The target is a Phage-Barnase-EndoU-ColicinE5/D-RelE like nuclease 3 domain-containing protein from the Microgenomates group, possibly just one domain of it. Its binding site combined strands bearing aromatic, aliphatic and acidic side chains with a basic loop and neighbouring helices.

Target sequence: MHLLKGAAKDFFKKNKYVYSPTFRKEKIFLNSKGINHLFYKGSRSGRNLKEVQTRIKLLPRAITLLKLMPIAQEEDFYIQDKVKYKFWAFEGVVKGKKIKVIVRQIGNGNKHFWSVIPSWRKNRFGIVNSRKKLSKT

Starting nanobody: QVQLVESGGGLVQPGRSLRLSCAASGYPIGFLEPAWYRQAPGKQRELVASIGHDGSTNYADSVKGRFTISRDNGKNTVYLQMNSLKPEDTAVYYCNVEGSKYWGQGTQVTVSS

In silico complex, binder last:
Amino acid sequence: MHLLKGAAKDFFKKNKYVYSPTFRKEKIFLNSKGINHLFYKGSRSGRNLKEVQTRIKLLPRAITLLKLMPIAQEEDFYIQDKVKYKFWAFEGVVKGKKIKVIVRQIGNGNKHFWSVIPSWRKNRFGIVNSRKKLSKT
Amino acid sequence: QVQLVESGGGLVQPGRSLRLSCAASGYPIGFLEPAWYRQAPGKQRELVASIGHDGSTNYADSVKGRFTISRDNGKNTVYLQMNSLKPEDTAVYYCNVEGSKYWGQGTQVTVSS
């Protein structure tokens, strides 16, 4: 786990942000919030070793997806203590792997990387073949 | 207004089952990772089960094979199916979602003869 934390920190240091066409080329930051979420759920439960390894391997694909996608497939929010927590989900196939990337914004703060996961599951509109390329538009 | 409301607890005999529900009003549970916790008298609150965005689940060793976490994003509800209940499972059960600062009142589960 120590080596994986170092690898994630090094990746984020080299890739501090990415420009996204979805947000009129605003920066999406890869910061400590995204690093911490690679290793811990919001419940403070640690992710298992294989889960962390998988997510770290997907980080370069996550950056590629954010750079290319013109629109998020899902978005939602909640409000807690008068602060809005907004989320966007991007799904696509990058280098042969279907992935889902989540971006978060707290209040009027900067948008940041929140999560990357392999996407083998049905979306809310039906069955999606995980090995089939999805439209970018 | 966000709110977490647990229900479905009760008094049951060992070996029986209960299904807990958590209404997660105002939280987009499709973007958040839900979890169930429990707290027995005199003990710290402990994680029981969690489910990730991808449907991956984690369980405390003491409940593996007996408990199942699930969610229904359309109903904005999280579930805990508890089978083969033991006296050691007696506790107040709480749900939580990723990012919440608040806890609900919980639901009491008592497993006794």

Residues are numbered sequentially along each chain, without an antibody numbering scheme, and every swap was in the binder. All structures and outcomes were computed, and none was tested by experiment.

## Variant 1: His53→Asn + Glu98→Asp + Ser100→Asn

His53 in CDR2 packed against the target's Ile102 and Ile117. In CDR3, Glu98 hydrogen-bonded to the target's His37 and touched its Gly42 and Trp114, while Ser100 grazed its Gln80.

Predicted affinity was far lower than for the starting design, which remained the current lead. No reliable pose emerged, so the three swaps could not be judged separately.

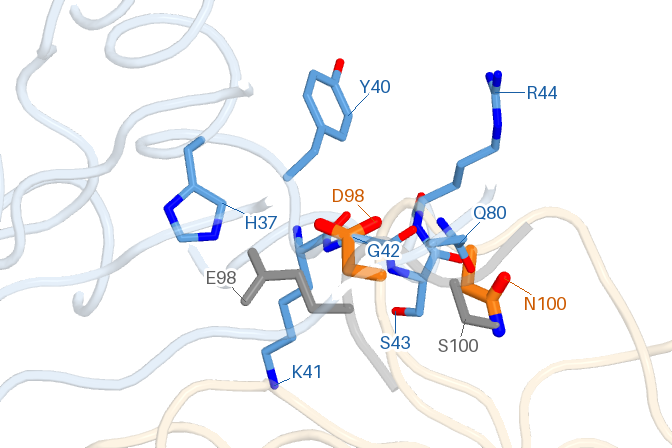
Glu98→Asp and Ser100→Asn overlaid on the earlier pose near target His37, Gly42 and Gln80, with old side chains gray, new ones orange and target residues blue. Throughout, dashed lines are the polar contacts of just the one model drawn; some don't hold up in repeat predictions, and the text doesn't count them.

## Variant 2: Glu98→Asp

This swap alone shortened the acid that reached the target's His37, Gly42 and Trp114.

The variant came out ahead in the prediction and became the current lead. Asp98 touched only the target's Gly42, and binder Gly99 and Lys101 lost backbone hydrogen bonds to its Gln80. However, binder Glu33, Ser50 and His53 gained hydrogen bonds to target His37, Ser45 and Ser115, respectively. The shorter side chain probably let the other loops settle more favorably.

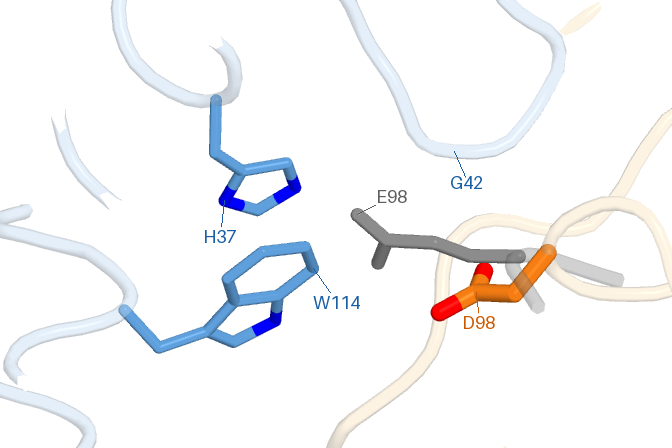
Glu98→Asp beside target His37, Gly42 and Trp114.

## Variant 3: Gly26→Met + Glu33→Asp + Gly99→Leu

In CDR1, Gly26 brushed the target's Phe77 and Tyr78. Glu33 formed a salt bridge with its Arg47, hydrogen-bonded to its His37 and Gly42 backbone, and packed against its Lys41. Gly99 lightly touched that same Gly42.

This was a much poorer predicted binder than the current lead. The pose changed: Met26 made backbone hydrogen bonds to the target's Tyr78 and Trp114, while Asp33 and Leu99 had no stable partners. Shortening Glu33 may have removed an anchor, though either other swap could have contributed.

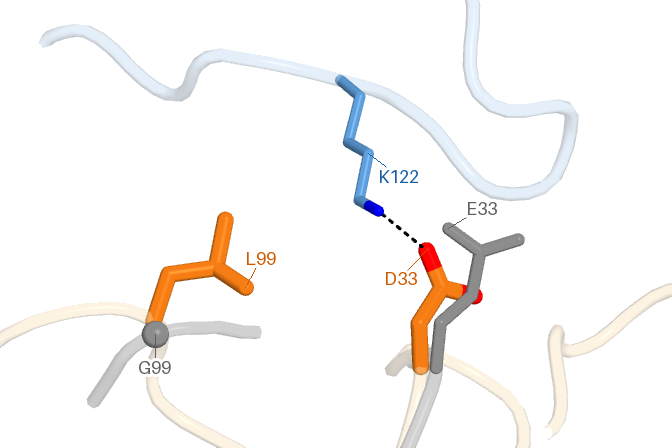
Glu33→Asp and Gly99→Leu near target Lys122, with the old binder overlaid on the new pose.

## Variant 4: Glu33→Asp + Ser56→Pro

Glu33 held the target's His37 and basic loop, and Ser56 in CDR2 hydrogen-bonded to its Lys41 and Glu51.

The pair fell far behind in the prediction, with no dependable pose. Aspartate keeps the charge but has less reach, and proline lacks a hydroxyl and constrains the backbone. Either could have disrupted this polar patch.

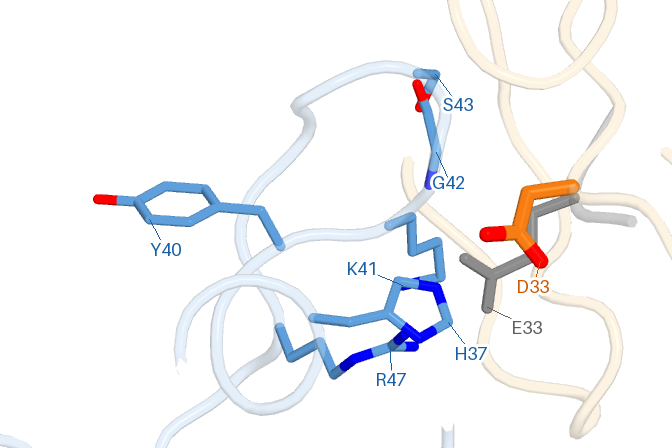
Glu33→Asp overlaid on the earlier pose near target His37, Lys41, Gly42 and Arg47.

## Variant 5: Phe31→Gly

Phe31 in CDR1 lay against the target's strands, touching Glu74, Glu75, Asp76, Phe87, Ala89 and Ile102.

By the score, the variant was greatly inferior, and it could not be placed with confidence. Removing the ring probably emptied a central packing site and loosened the loop.

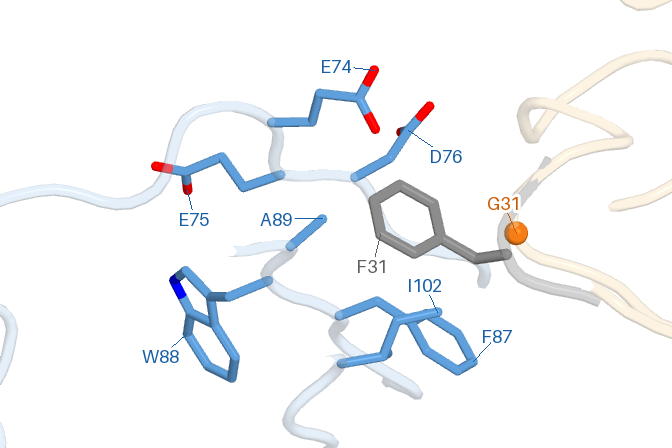
Phe31→Gly overlaid on the earlier pose near target Phe87, Ala89 and Ile102.

## Variant 6: His53→Leu + Asp54→Ala + Gly55→Gln

In CDR2, His53 packed against the target's Ile102, Ser115 and Ile117, hydrogen-bonding to the serine. Asp54 touched its Ile117 and paired with its Arg55, but sat near its like-charged Glu51. Gly55 had no consistent partner.

Predicted affinity was higher, and all three swaps entered the current lead. Leu53 lightly touched its predecessor's partners and the target's His37, Ala54 packed against its Ile117, and Gln55 made no lasting contact. Binder Ser56 lost its hydrogen bond to target Lys41. Nonpolar side chains may suit the two isoleucines better, although no single swap could be credited.

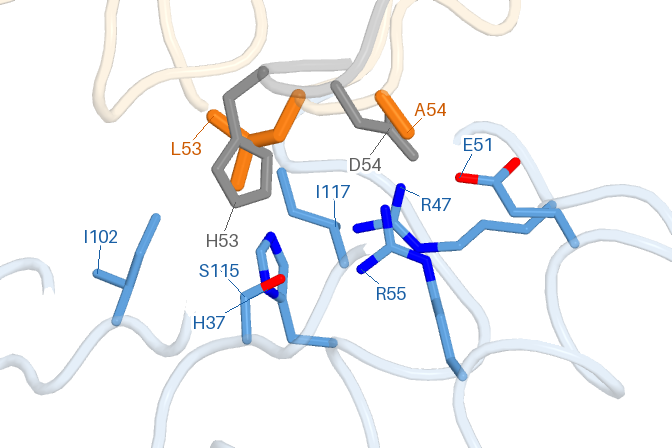
His53→Leu and Asp54→Ala near target Glu51, Arg55, Ile102 and Ile117.

## Variant 7: Gly52→Arg + Ala54→Gly + Tyr102→Pro

Gly52 in CDR2 skimmed the target's Lys41 and Arg47, and Ala54 touched its Ile117. Tyr102 in CDR3 rested on its Gln80 and Asp81.

The result was far inferior by the score and lacked a credible pose. Arginine may have brought bulk and positive charge against a basic patch, but the glycine and proline could also have disturbed their loops.

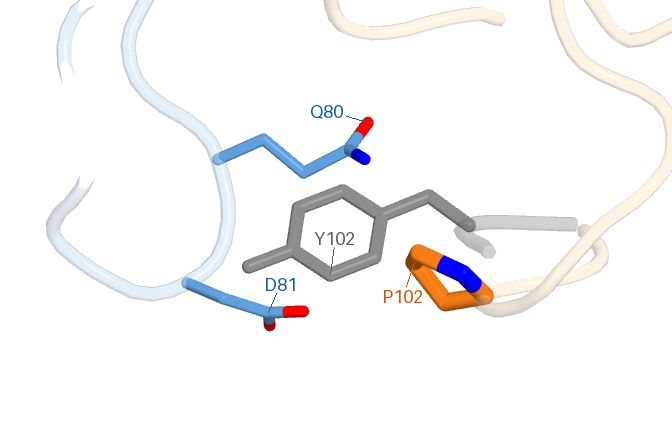
Tyr102→Pro overlaid on the earlier pose beside target Gln80 and Asp81.

## Variant 8: Phe31→Leu + Ser50→Arg

Phe31 covered the target's strands around Phe87, Trp88 and Ala89, while Ser50 in CDR2 hydrogen-bonded to its Ser45.

Together the swaps made a much poorer predicted binder, whose position was uncertain. Leucine may not replace a broad, flat ring, and arginine may have crowded or repelled the basic loop.

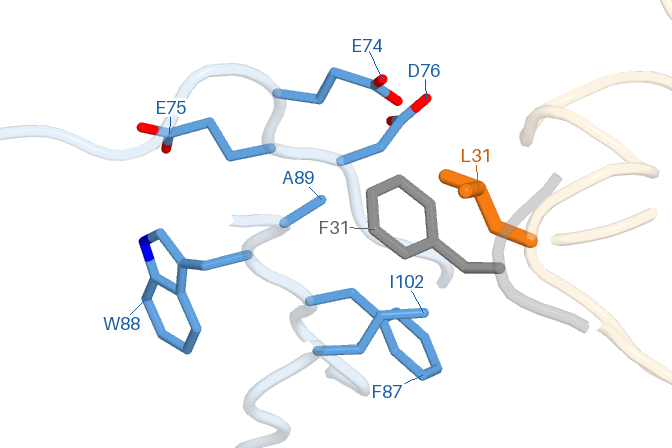
Phe31→Leu overlaid on the earlier pose near target Phe87, Trp88, Ala89 and Ile102.

## Variant 9: Ser56→Asp + Gly99→Ser

Ser56 hydrogen-bonded to the target's Glu51, and Gly99 only grazed its Gly42.

This variant was a better predicted binder and took over as the current lead. Asp56 formed salt bridges with the target's Lys41, Arg47 and Arg55, which plausibly outweighed its closeness to the acidic Glu51. Ser99 added a hydrogen bond to the target's Gly42 backbone, so either swap, or both, may have helped.

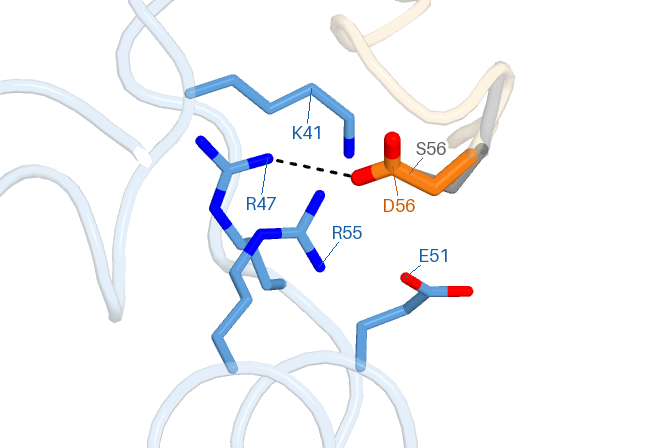
Ser56→Asp among target Lys41, Arg47, Glu51 and Arg55.

## Variant 10: Tyr27→His + Ser50→Ala

Tyr27 in CDR1 packed against the target's Tyr78 and hydrogen-bonded to its Gln80. Ser50 bonded to its Ser45.

Predicted affinity dropped far below that of the current lead, and no trustworthy pose was found. Both swaps removed a hydroxyl and one shrank a ring, possibly weakening two separate attachment points.

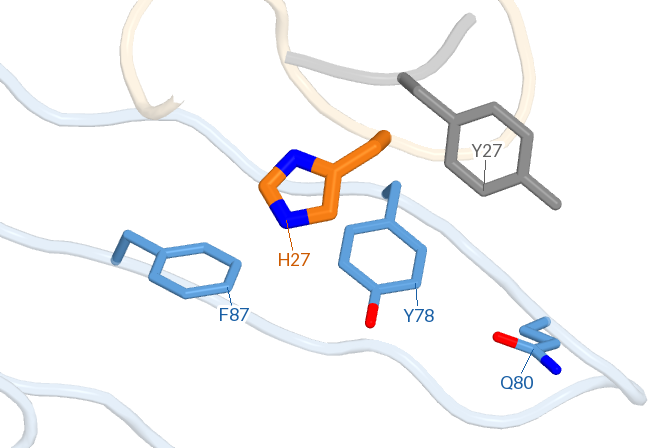
Tyr27→His overlaid on the earlier pose near target Tyr78, Gln80 and Phe87.

## Variant 11: Pro28→Phe

Pro28 in CDR1 sat against the target's Asp76, Phe77 and Tyr78.

The swap came out far behind in the prediction. Phe28 retained only the target's Asp76, through packing and a backbone hydrogen bond, and binder Tyr27 lost its bond to target Gln80. The compact, rigid proline had probably shaped CDR1 to fit this strand.

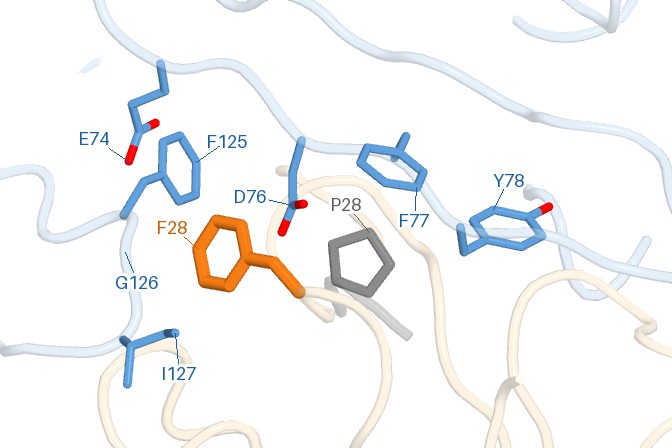
Pro28→Phe beside target Asp76, Phe77 and Tyr78.

## Variant 12: Tyr102→Leu

Tyr102 now packed against only the target's Gln80.

Predicted affinity was about the same, so the current lead stayed. Leu102 made just slight contact there, and binder Lys101 lost its salt bridge to target Asp81. These contacts apparently contributed little.

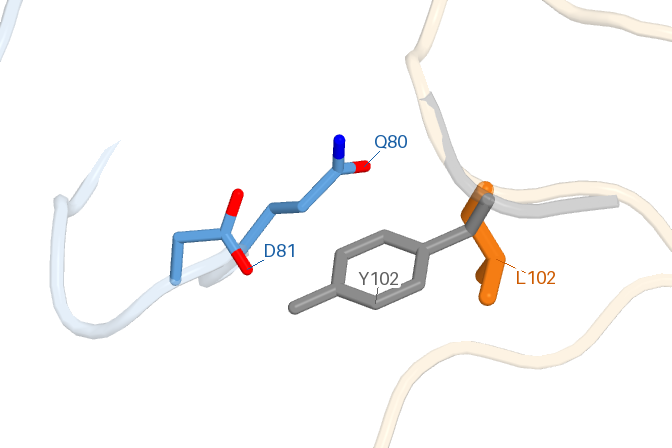
Tyr102→Leu near target Gln80 and Asp81.

## Variant 13: Gly26→Arg

Gly26 made only glancing contact with the target's Phe77 and Tyr78.

The variant was roughly level by the score and was not carried forward. Arg26 touched the same residues just as lightly, suggesting room for a long side chain but no useful partner.

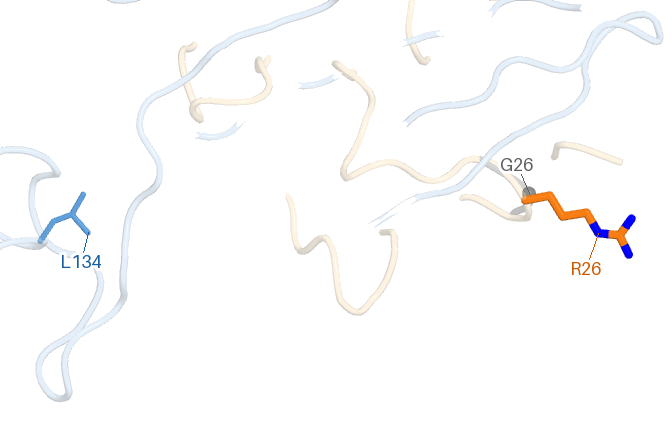
Gly26→Arg with target Leu134.

## Variant 14: Glu33→Leu + Asp56→Asn

Both acids formed salt bridges with the target's Arg47. Glu33 also bonded to its His37 and Gly42, and Asp56 to its Lys41 and Arg55.

The prediction put this variant far behind, without a convincing pose. Removing two negative charges probably left the basic patch poorly matched.

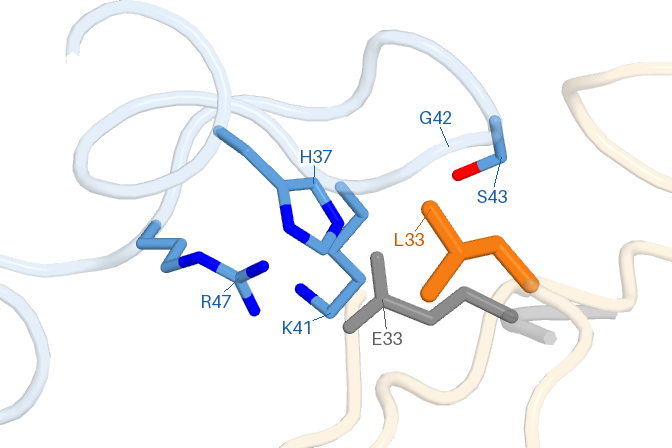
Glu33→Leu overlaid on the earlier pose near target His37, Lys41, Gly42 and Arg47.

## Variant 15: Asp56→Asn + Asp98→Tyr

Asp56 bridged the target's Lys41, Arg47 and Arg55, and Asp98 packed against its Gly42.

Predicted affinity was much lower, and the pose was unresolved. Asparagine cannot form salt bridges, and tyrosine may have been too bulky where shortening the side chain had helped. Their effects were not separated.

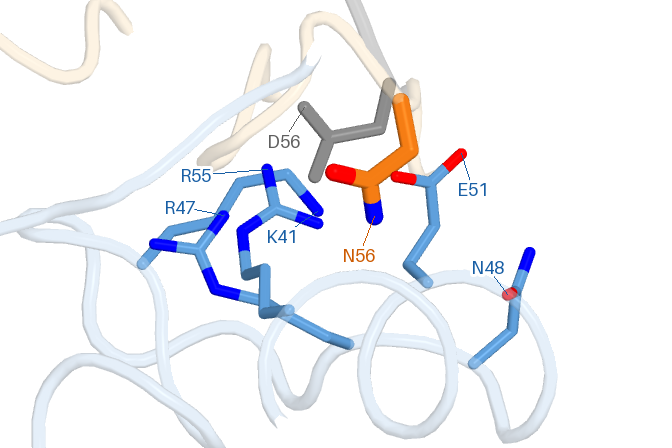
Asp56→Asn overlaid on the earlier pose among target Lys41, Arg47, Glu51 and Arg55.

## The final design and the target's preferences

Variant 9 was the best overall, a far better predicted binder than the start, with a confidently modelled interface. It carried His53→Leu + Asp54→Ala + Gly55→Gln + Ser56→Asp + Glu98→Asp + Gly99→Ser.

Final sequence: QVQLVESGGGLVQPGRSLRLSCAASGYPIGFLEPAWYRQAPGKQRELVASIGLAQDTNYADSVKGRFTISRDNGKNTVYLQMNSLKPEDTAVYYCNVDSSKYWGQGTQVTVSS

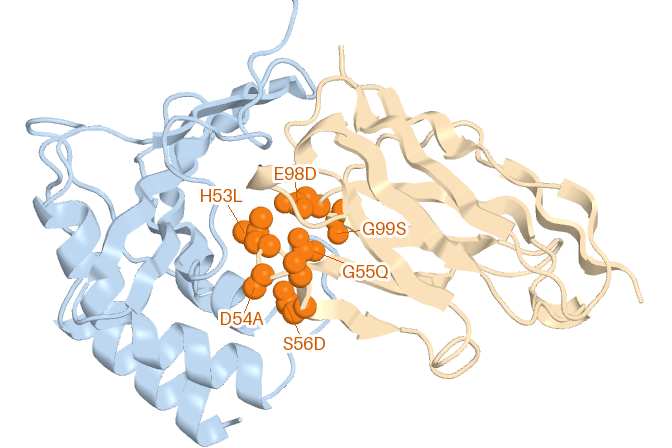
The final complex, with the target pale blue, the binder pale orange and side chains that differ from the start as orange spheres.

The predictions favored close CDR1 packing against the target's strands, with a large ring at binder position 31 and proline at 28. Single swaps supported both, and also favored aspartate over glutamate at 98.

Evidence from combined swaps was less specific. It favored binder Glu33 and Asp56 facing the target's Lys41, Arg47 and Arg55, and nonpolar Leu53 and Ala54 beside its isoleucines. It was also consistent with keeping the hydrogen-bonding hydroxyls of binder Tyr27, Ser50 and Ser99. Binder positions 26 and 102 tolerated arginine and leucine, respectively, without gain.

The predictions most directly disfavored stripping the ring from binder position 31 or replacing Pro28 with a bulky aromatic. More tentatively, they argued against shortening Glu33, neutralizing the binder's acids, or placing arginine beside the target's basic loop.